# Sequence changes in a minibinder against a MurR/RpiR family regulator

The starting design is an 89-residue minibinder that sits against a largely helical surface of its target, a MurR/RpiR family transcriptional regulator from the Rhizobium/Agrobacterium group. All structures and binding outcomes described here are computed, not measured.

Target sequence, possibly a single domain of the protein: MEAKAEVQKPKTVLDLESMLAVQGVTLSFRQERVARFAVAYPEIVAFGTANSLAVRCSVTQSTVVRLAISLGFESYREFRRVFRQHVKVNATYR

Starting design: SNLKNAKPVTAETFEEAAKLFVKIVKKLGKPKSKEEYKKIANKVMKEVIGPDWVDRLVKLEPGVTEEAIKEAIDETIELLMIYGIAKYA

A model of the two together, with the target as the first chain:
């Protein structure tokens, strides 16, 4: 049985974190910087825009949008929705 | 004072909006319809970020449709309501 290695759209922030722990994810250095920042600070992603995330990570907005596409999302808004859901779930536990 | 001083949509300005939203809702002291909550949330976003907060939310995405704009507005307002009430109520 051979393993199939393919980028799967993460459903949760934890999924994304797990993907980043695996070597071979097809992200550029700057895209990986954004992804690691997003996992560390999901509220910053959830509450902001592609531009505000780009500013925080010292990358272009294009890099942020391309990250979302590389992860299998159809748009940055779909990528952000993962973080918005995460924040809503964590907020309701309080 | 004139609210021409627009702020970006960021985690910081969103937190300010959530706090203000809850302050207003608590001051009302009664259950409100979902539609009335949405009106308050929109007013809060205009107060904290500026009257063009919608433009700031969506302008940076090429090819955005009218439907995507409406979805982004609704999602942002819903997040403000849920997060604000859970965090600051």
């Amino acid at each position: 049985m051979e393993a199939k290695a393919e980028v799967q759209k993460p459903k949760t922030v934890l999924d994304l974190e797990s993907m980043l722990a695996v070597q071979g994810v097809t992200l550029s250095f700057r895209q990986e910087r954004v992804a690691r920042f997003a996992v560390a600070y999901p509220e910053i992603v959830a509450f902001g825009t592609a531009n505000s995330l780009a500013v925080r990570c010292s990358v272009t907005q294009s890099t942020v949008v391309r990250l979302a596409i590389s992860l299998g999302f159809e748009s940055y808004r779909e990528f952000r929705r993962v973080f918005r859901q995460h924040v809503k779930v964590n907020a309701t536990y309080r | 004072s004139n609210l021409k001083n627009a702020k970006p949509v960021t985690a910081e300005t969103f937190e300010e909006a959530a706090k203000l939203f809850v302050k207003i809702v608590k001051k009302l002291g009664k259950p409100k319809s979902k539609e009335e909550y949405k009106k308050i949330a929109n007013k809060v976003m205009k107060e904290v970020i500026g009257p063009d907060w919608v433009d700031r939310l969506v302008k940076l995405e090429p090819g955005v449709t009218e439907e995507a704009i409406k979805e982004a507005i609704d999602e942002t307002i819903e997040l403000l309501m849920i997060y604000g009430i859970a965090k600051y109520a």

On the binder's first helix, Ala11 and Phe14 rest against target Phe47, and Glu12 pairs with target Arg56. The fourth helix brings Leu79 and Tyr83 to the same phenylalanine and runs past target Arg81, Arg84 and Lys88. A binder loop carrying Leu60 and Glu61 reaches target Asn51, Gln61 and Arg77.

## 1. Isoleucine in place of Val25

Binder Val25, in the first helix, has no lasting contact with the target. Our model estimates that isoleucine here leaves binding about the same, so the starting design is kept. Ile25 also stays clear of the target, which probably explains the tolerance, although binder Leu60 loses its backbone hydrogen bond to target Gln61.

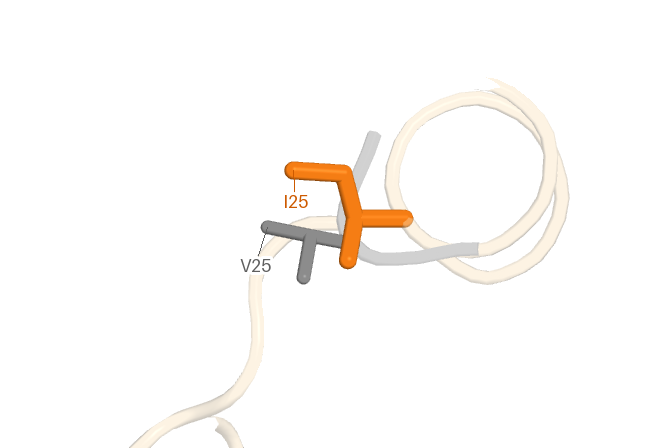
Isoleucine in place of Val25, old side chain gray and new orange, with no target residue (blue in the close-ups) near enough to draw. Here and below, any dashes link polar atoms that lie close in one sampled model; the text counts only contacts that most of the models share.

## 2. Leucine in place of Glu15, alanine in place of Leu79

Binder Glu15 grazes target Phe47, while Leu79 nestles among target Phe47, Arg84 and Lys88. This mutant should, by prediction, bind far less tightly than the starting design, and it is dropped. It cannot be placed reliably on the target. Shortening Leu79 plausibly removes important nonpolar contact, but the two effects cannot be separated.

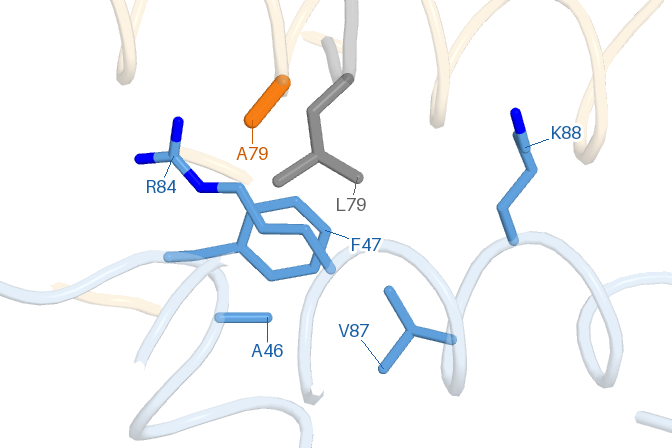
Alanine in place of Leu79, with target Ala46, Phe47, Arg84, Val87 and Lys88.

## 3. Glycine in place of Ala11, aspartate in place of Glu75

Binder Ala11 lies against target Ile44 and Phe47, and Glu75 forms a salt bridge with target Arg81. In the model, the pair probably impairs binding severely, and neither mutation is kept. Asp75 bridges to target Arg81 and Arg84, but Gly11 only brushes Phe47, and binder Val9, Glu12 and Leu60 each lose contact with a partner. Glycine removes a methyl group and tends to loosen helices, which may outweigh the added charge pairing.

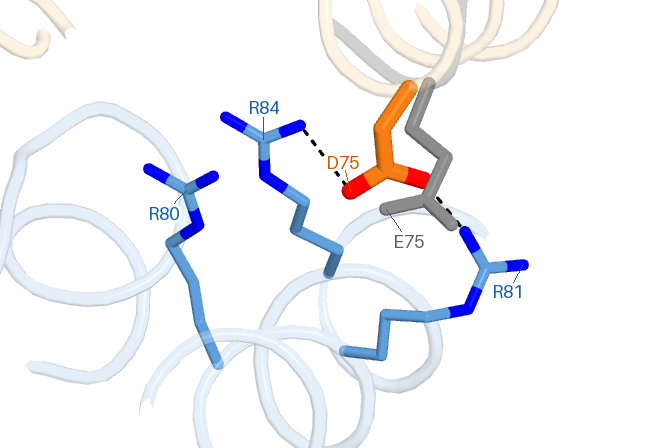
Aspartate in place of Glu75, with target Arg80, Arg81 and Arg84.

## 4. Aspartate in place of Thr10, alanine in place of Lys59

Both positions lie in binder loops: Thr10 lightly touches target Phe47, Gly48 and Ser52, and Lys59 has no consistent partner. For this pair, the model expects binding to rise, and the mutant becomes the best design so far. Asp10 keeps the same light contacts, while Ala59 gains a backbone hydrogen bond to target Gln61. That bond may be responsible, or aspartate may stabilize the start of the first helix; neither mutation is tested alone.

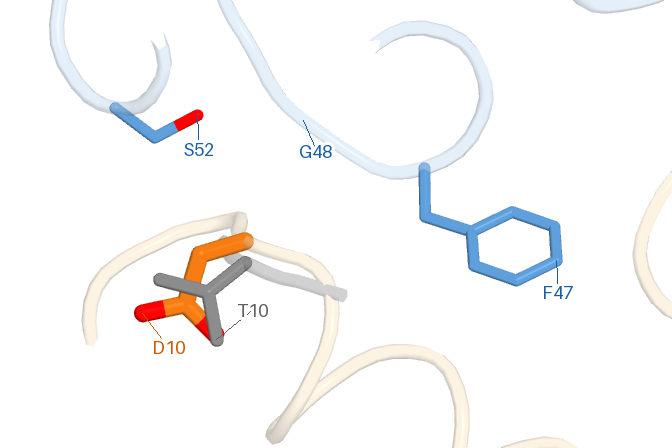
Aspartate in place of Thr10, with target Phe47, Gly48 and Ser52.

## 5. Methionine in place of Leu60, leucine in place of Tyr83

Binder Leu60 leans on target Gln61, and Tyr83 meets target Phe47 and Val87. Our model estimates that these mutations greatly diminish binding, and they are discarded. No dependable bound arrangement emerges. Losing the aromatic ring beside Phe47 is a reasonable explanation, though the methionine may contribute.

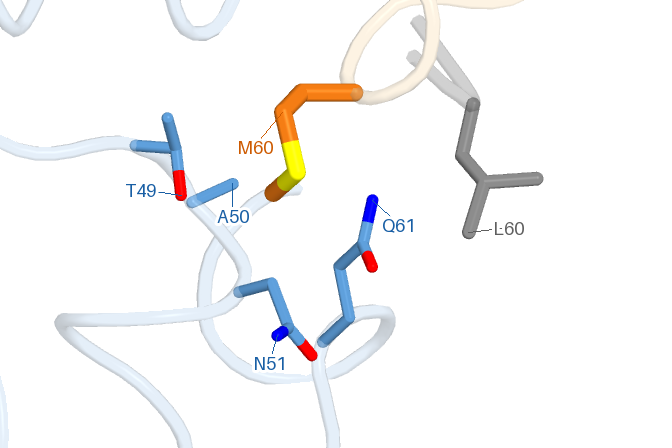
Methionine in place of Leu60, with target Thr49, Ala50, Asn51 and Gln61.

## 6. Isoleucine in place of Thr76

Thr76, in the binder's fourth helix, forms a hydrogen bond with target Arg84. The isoleucine mutant is predicted to bind much less tightly than the best design so far and is set aside. Ile76 only skims Arg84, which now pairs with binder Glu75, while binder Val9 and Leu60 lose their packing with target Thr49 and Gln61. Isoleucine keeps threonine's branching but lacks its hydroxyl, suggesting that this site needs a small polar group.

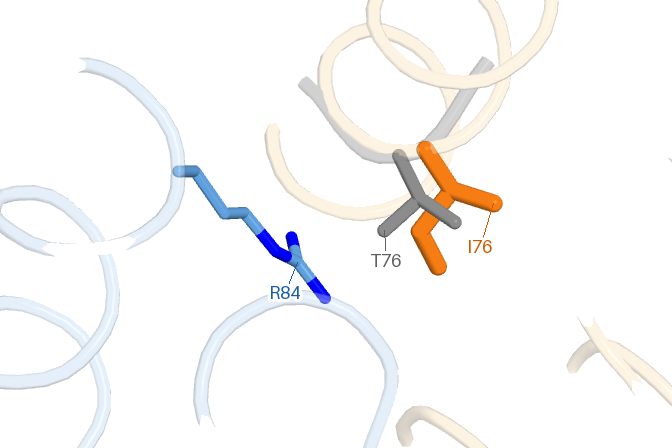
Isoleucine in place of Thr76, with target Arg84.

## 7. Glycine in place of Leu60

The binder's loop residue Leu60 rests against target Gln61. Glycine here probably improves binding, according to the model, and is carried forward with Asp10 and Ala59. Gly60 hardly meets Gln61, but neighbouring binder Glu61 now settles against target Tyr76. Glycine's backbone freedom may let the loop fit the surface better.

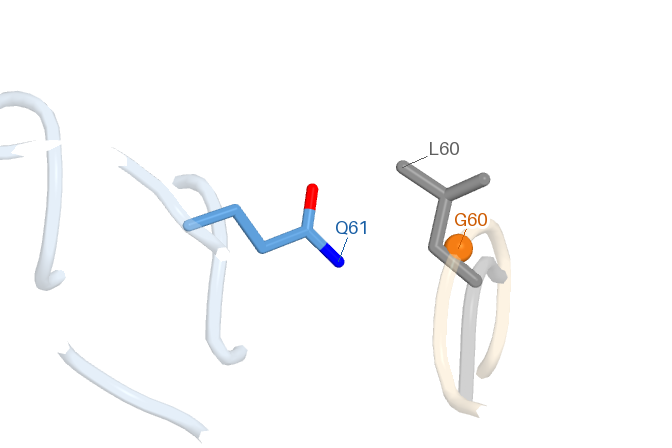
Glycine in place of Leu60, with target Gln61.

## 8. Lysine in place of Glu15, aspartate in place of Ala72

Binder Glu15 sits near the like charge of target Glu43, and Ala72, in the fourth helix, just reaches target Arg77, Arg80 and Arg84. For this pair, the model expects binding to hold, and the best design so far stands. Lys15 pairs with Glu43 and contacts target Phe47, while Asp72 lies against Arg77 and bridges to Arg80 and Arg84. Binder Leu79 loses contact with target Ala46. The new salt bridges may only repay the cost of stripping water from their charges.

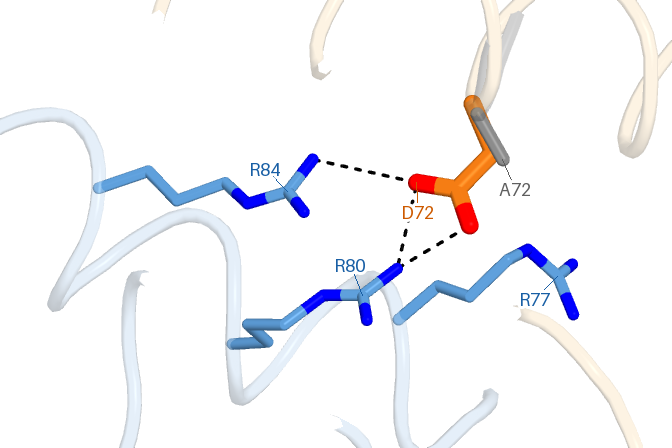
Aspartate in place of Ala72, with target Arg77, Arg80 and Arg84.

## 9. Proline in place of Leu57, isoleucine in place of Leu79

Leu57, in the binder's third helix, grazes target Thr49, Arg80 and Arg84; Leu79 fits among target Ala46, Phe47, Arg84, Val87 and Lys88. Our model estimates that the pair sharply reduces binding, so neither is retained. Pro57 has no stable contact, and Ile79 keeps only Arg84 and Lys88. Binder Asp55 gains a salt bridge to target Arg80, and binder Glu61 trades its bridge to target Arg77 for new contacts with Ser75 and the Tyr76 backbone. Proline may distort the helix, isoleucine may fit the nonpolar patch poorly, or both.

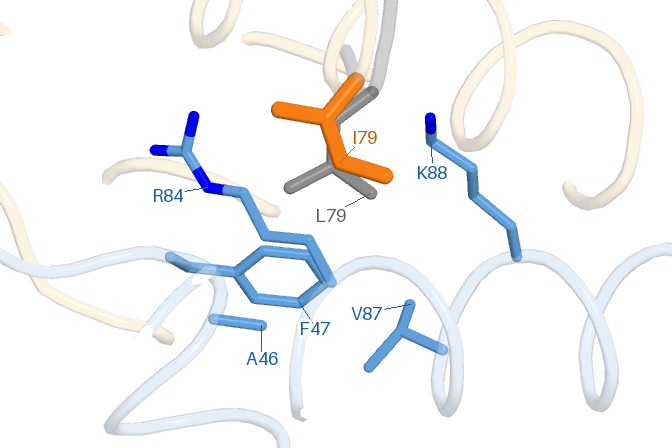
Isoleucine in place of Leu79, with target Ala46, Phe47, Arg84, Val87 and Lys88.

## 10. Phenylalanine in place of Asp10, glutamate in place of Leu79

Binder Asp10 brushes target Phe47, Gly48 and Ser52, while Leu79 occupies the patch around target Phe47 and Val87. This mutant should bind far more weakly than the best design so far, the model predicts, and is rejected. Its position on the target is uncertain. Burying a charge at position 79 is probably costly despite the basic residues nearby, and the bulky Phe10 could add to the damage.

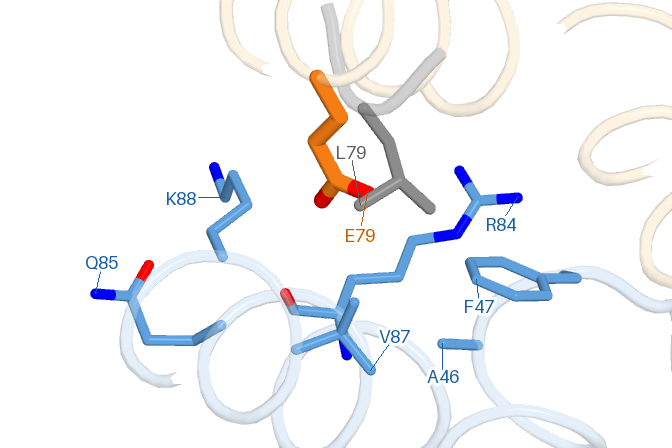
Glutamate in place of Leu79, overlaid on the earlier design's pose, with target Ala46, Phe47, Arg84, Gln85, Val87 and Lys88.

## 11. Aspartate in place of Ala72

Binder Ala72, at the edge of target Arg77, Arg80 and Arg84, now changes alone. Aspartate probably makes little difference to predicted binding and is not adopted. It again meets Arg77 and bridges to Arg80 and Arg84, while binder Glu61 loses its salt bridge to Arg77. An acid appears to be tolerated among these arginines without net benefit.

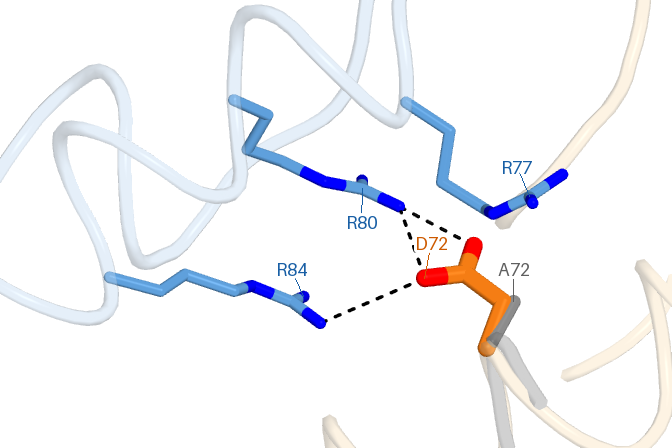
Aspartate in place of Ala72, beside target Arg77, Arg80 and Arg84.

## 12. Arginine in place of Ala72

The same binder alanine, in slight contact with the target's arginines, takes a long, positive side chain. For this mutation, the model expects binding to fall steeply, and alanine stays. No trustworthy complex is obtained. Because small neutral and acidic residues both fit, charge repulsion, crowding or both are likely causes.

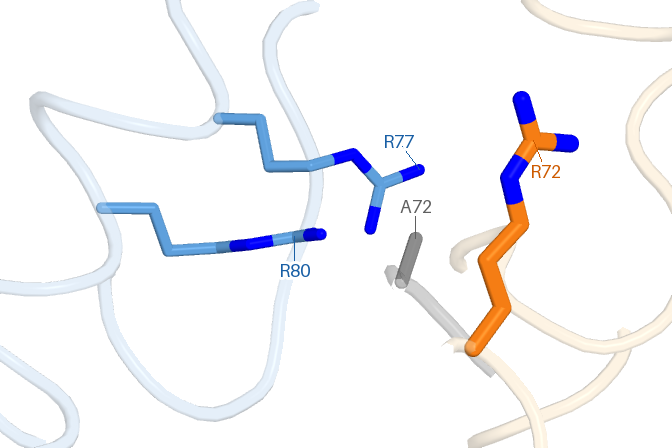
Arginine in place of Ala72, with target Arg77 and Arg80.

## 13. Aspartate in place of both Glu66 and Ala72

In the binder's fourth helix, Glu66 has no regular target partner, and Ala72 skims target Arg77, Arg80 and Arg84. Our model estimates that the pair leaves binding essentially unchanged, and neither is carried forward. Asp66 stays off the interface, while Asp72 repeats its arginine contacts. Once more, the added salt bridges seem to gain about as much as they cost.

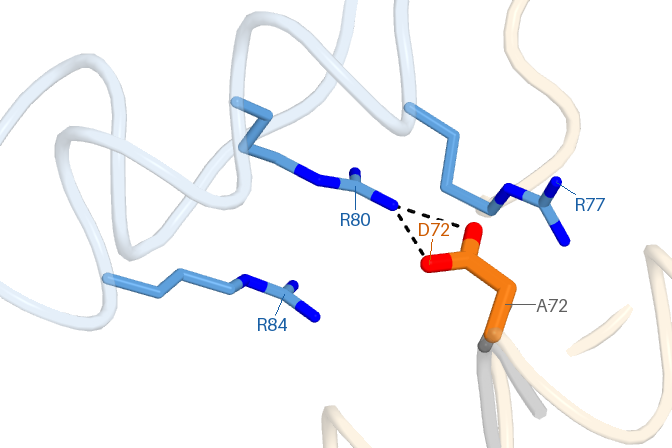
Aspartate in place of Ala72, shown with target Arg77, Arg80 and Arg84.

## 14. Glycine in place of Ala11, tyrosine in place of Arg56

Binder Ala11 contacts target Ile44 and Phe47; the binder's Arg56, in its third helix, just touches target Thr49. The mutant is expected to bind much less tightly than the best design so far and is dropped. Tyr56 remains marginal to the interface, Gly11 only grazes Phe47, and binder Val9 and Leu79 lose their hold on target Thr49 and Ala46, respectively. The resemblance to mutant 3 points toward Gly11, although it is never tested alone.

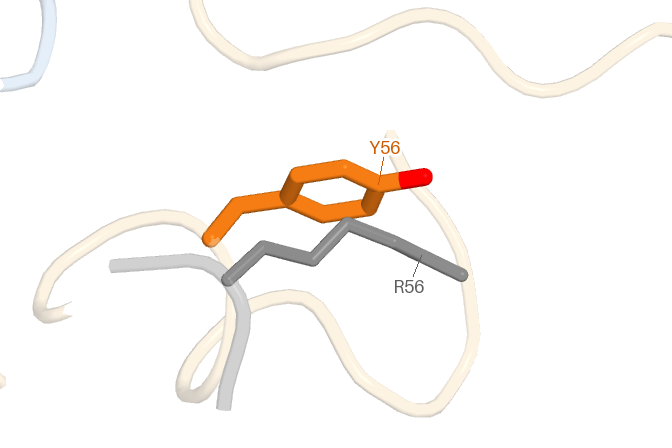
Tyrosine in place of binder Arg56, with no target residue near enough to draw.

## 15. Asparagine in place of Val9, tryptophan in place of Ile82

Val9, in a binder loop, sits against target Thr49, and Ile82, in the fourth helix, lies along target Lys88. By the model's estimate, these mutations probably weaken binding greatly, and both are discarded. The mutant's placement is unresolved. Polar asparagine may spoil a nonpolar contact, or tryptophan may be too large beside Lys88.

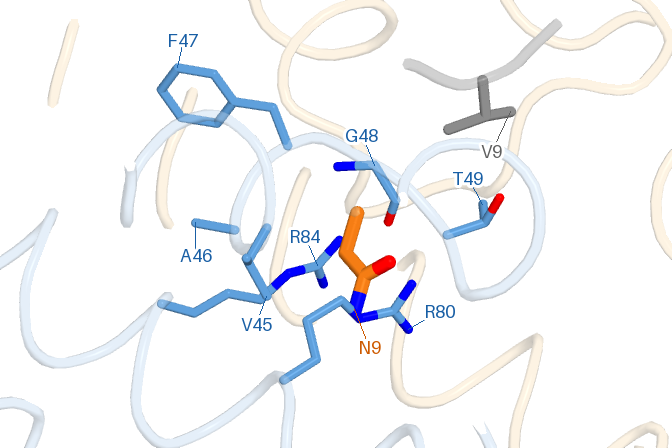
Asparagine in place of Val9, overlaid on the earlier design's pose, with target residues including Phe47, Gly48 and Thr49.

## 16. Lysine in place of Asp55

Asp55, in the binder's third helix, makes no persistent target contact. For lysine here, the model expects a large fall in binding, and aspartate is retained. No reliable pose results, and direct contacts do not explain the loss. Charge reversal might repel the target's arginines from a distance or disturb the binder's fold.

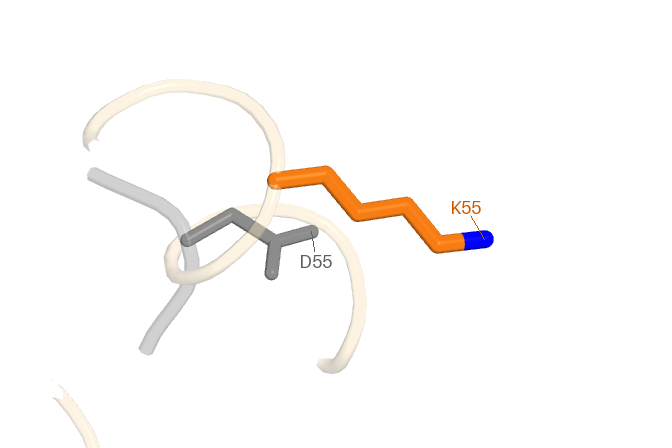
Lysine in place of Asp55, overlaid on the earlier design's pose, with no target residue near enough to draw.

## The final design and the target's preferences

The best design overall is mutant 7, with aspartate in place of Thr10, alanine in place of Lys59 and glycine in place of Leu60. It is predicted to bind far better than the starting design, and its interface is modelled with confidence.

Final design: SNLKNAKPVDAETFEEAAKLFVKIVKKLGKPKSKEEYKKIANKVMKEVIGPDWVDRLVAGEPGVTEEAIKEAIDETIELLMIYGIAKYA

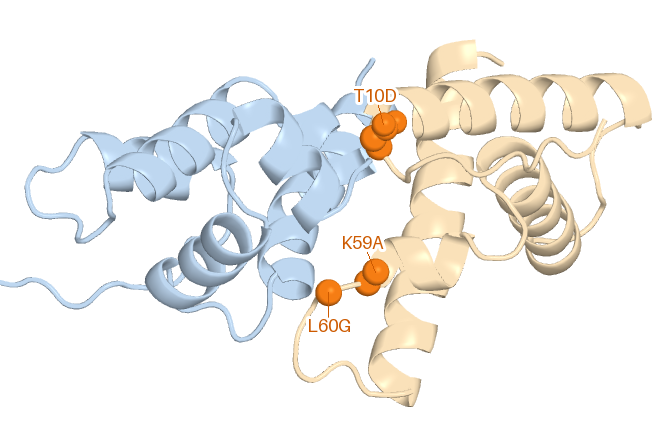
The whole final complex, with the target pale blue, the binder pale orange and side chains that differ from the start as orange spheres.

The predictions favor a nonpolar cluster around target Phe47, built from binder Ala11, Phe14, Leu79 and Tyr83 and flanked by Val9 and Ile82. Alanine at 11 and leucine at 79 look especially worth keeping: every mutant replacing either fares much worse, although each also carries a second mutation.

Along the target's basic helix, the predictions favor a small hydrogen-bonding side chain at binder position 76, and the best design retains Glu61 and Glu75 opposite target Arg77 and Arg81. Position 72 accepts alanine or aspartate, with no predicted gain from extra salt bridges. Positive residues at binder positions 55 and 72, and isoleucine at 76, are best avoided.

The predicted gains come from the binder's loops: glycine at 60, beside target Gln61, and the combination of alanine at 59 with aspartate at 10.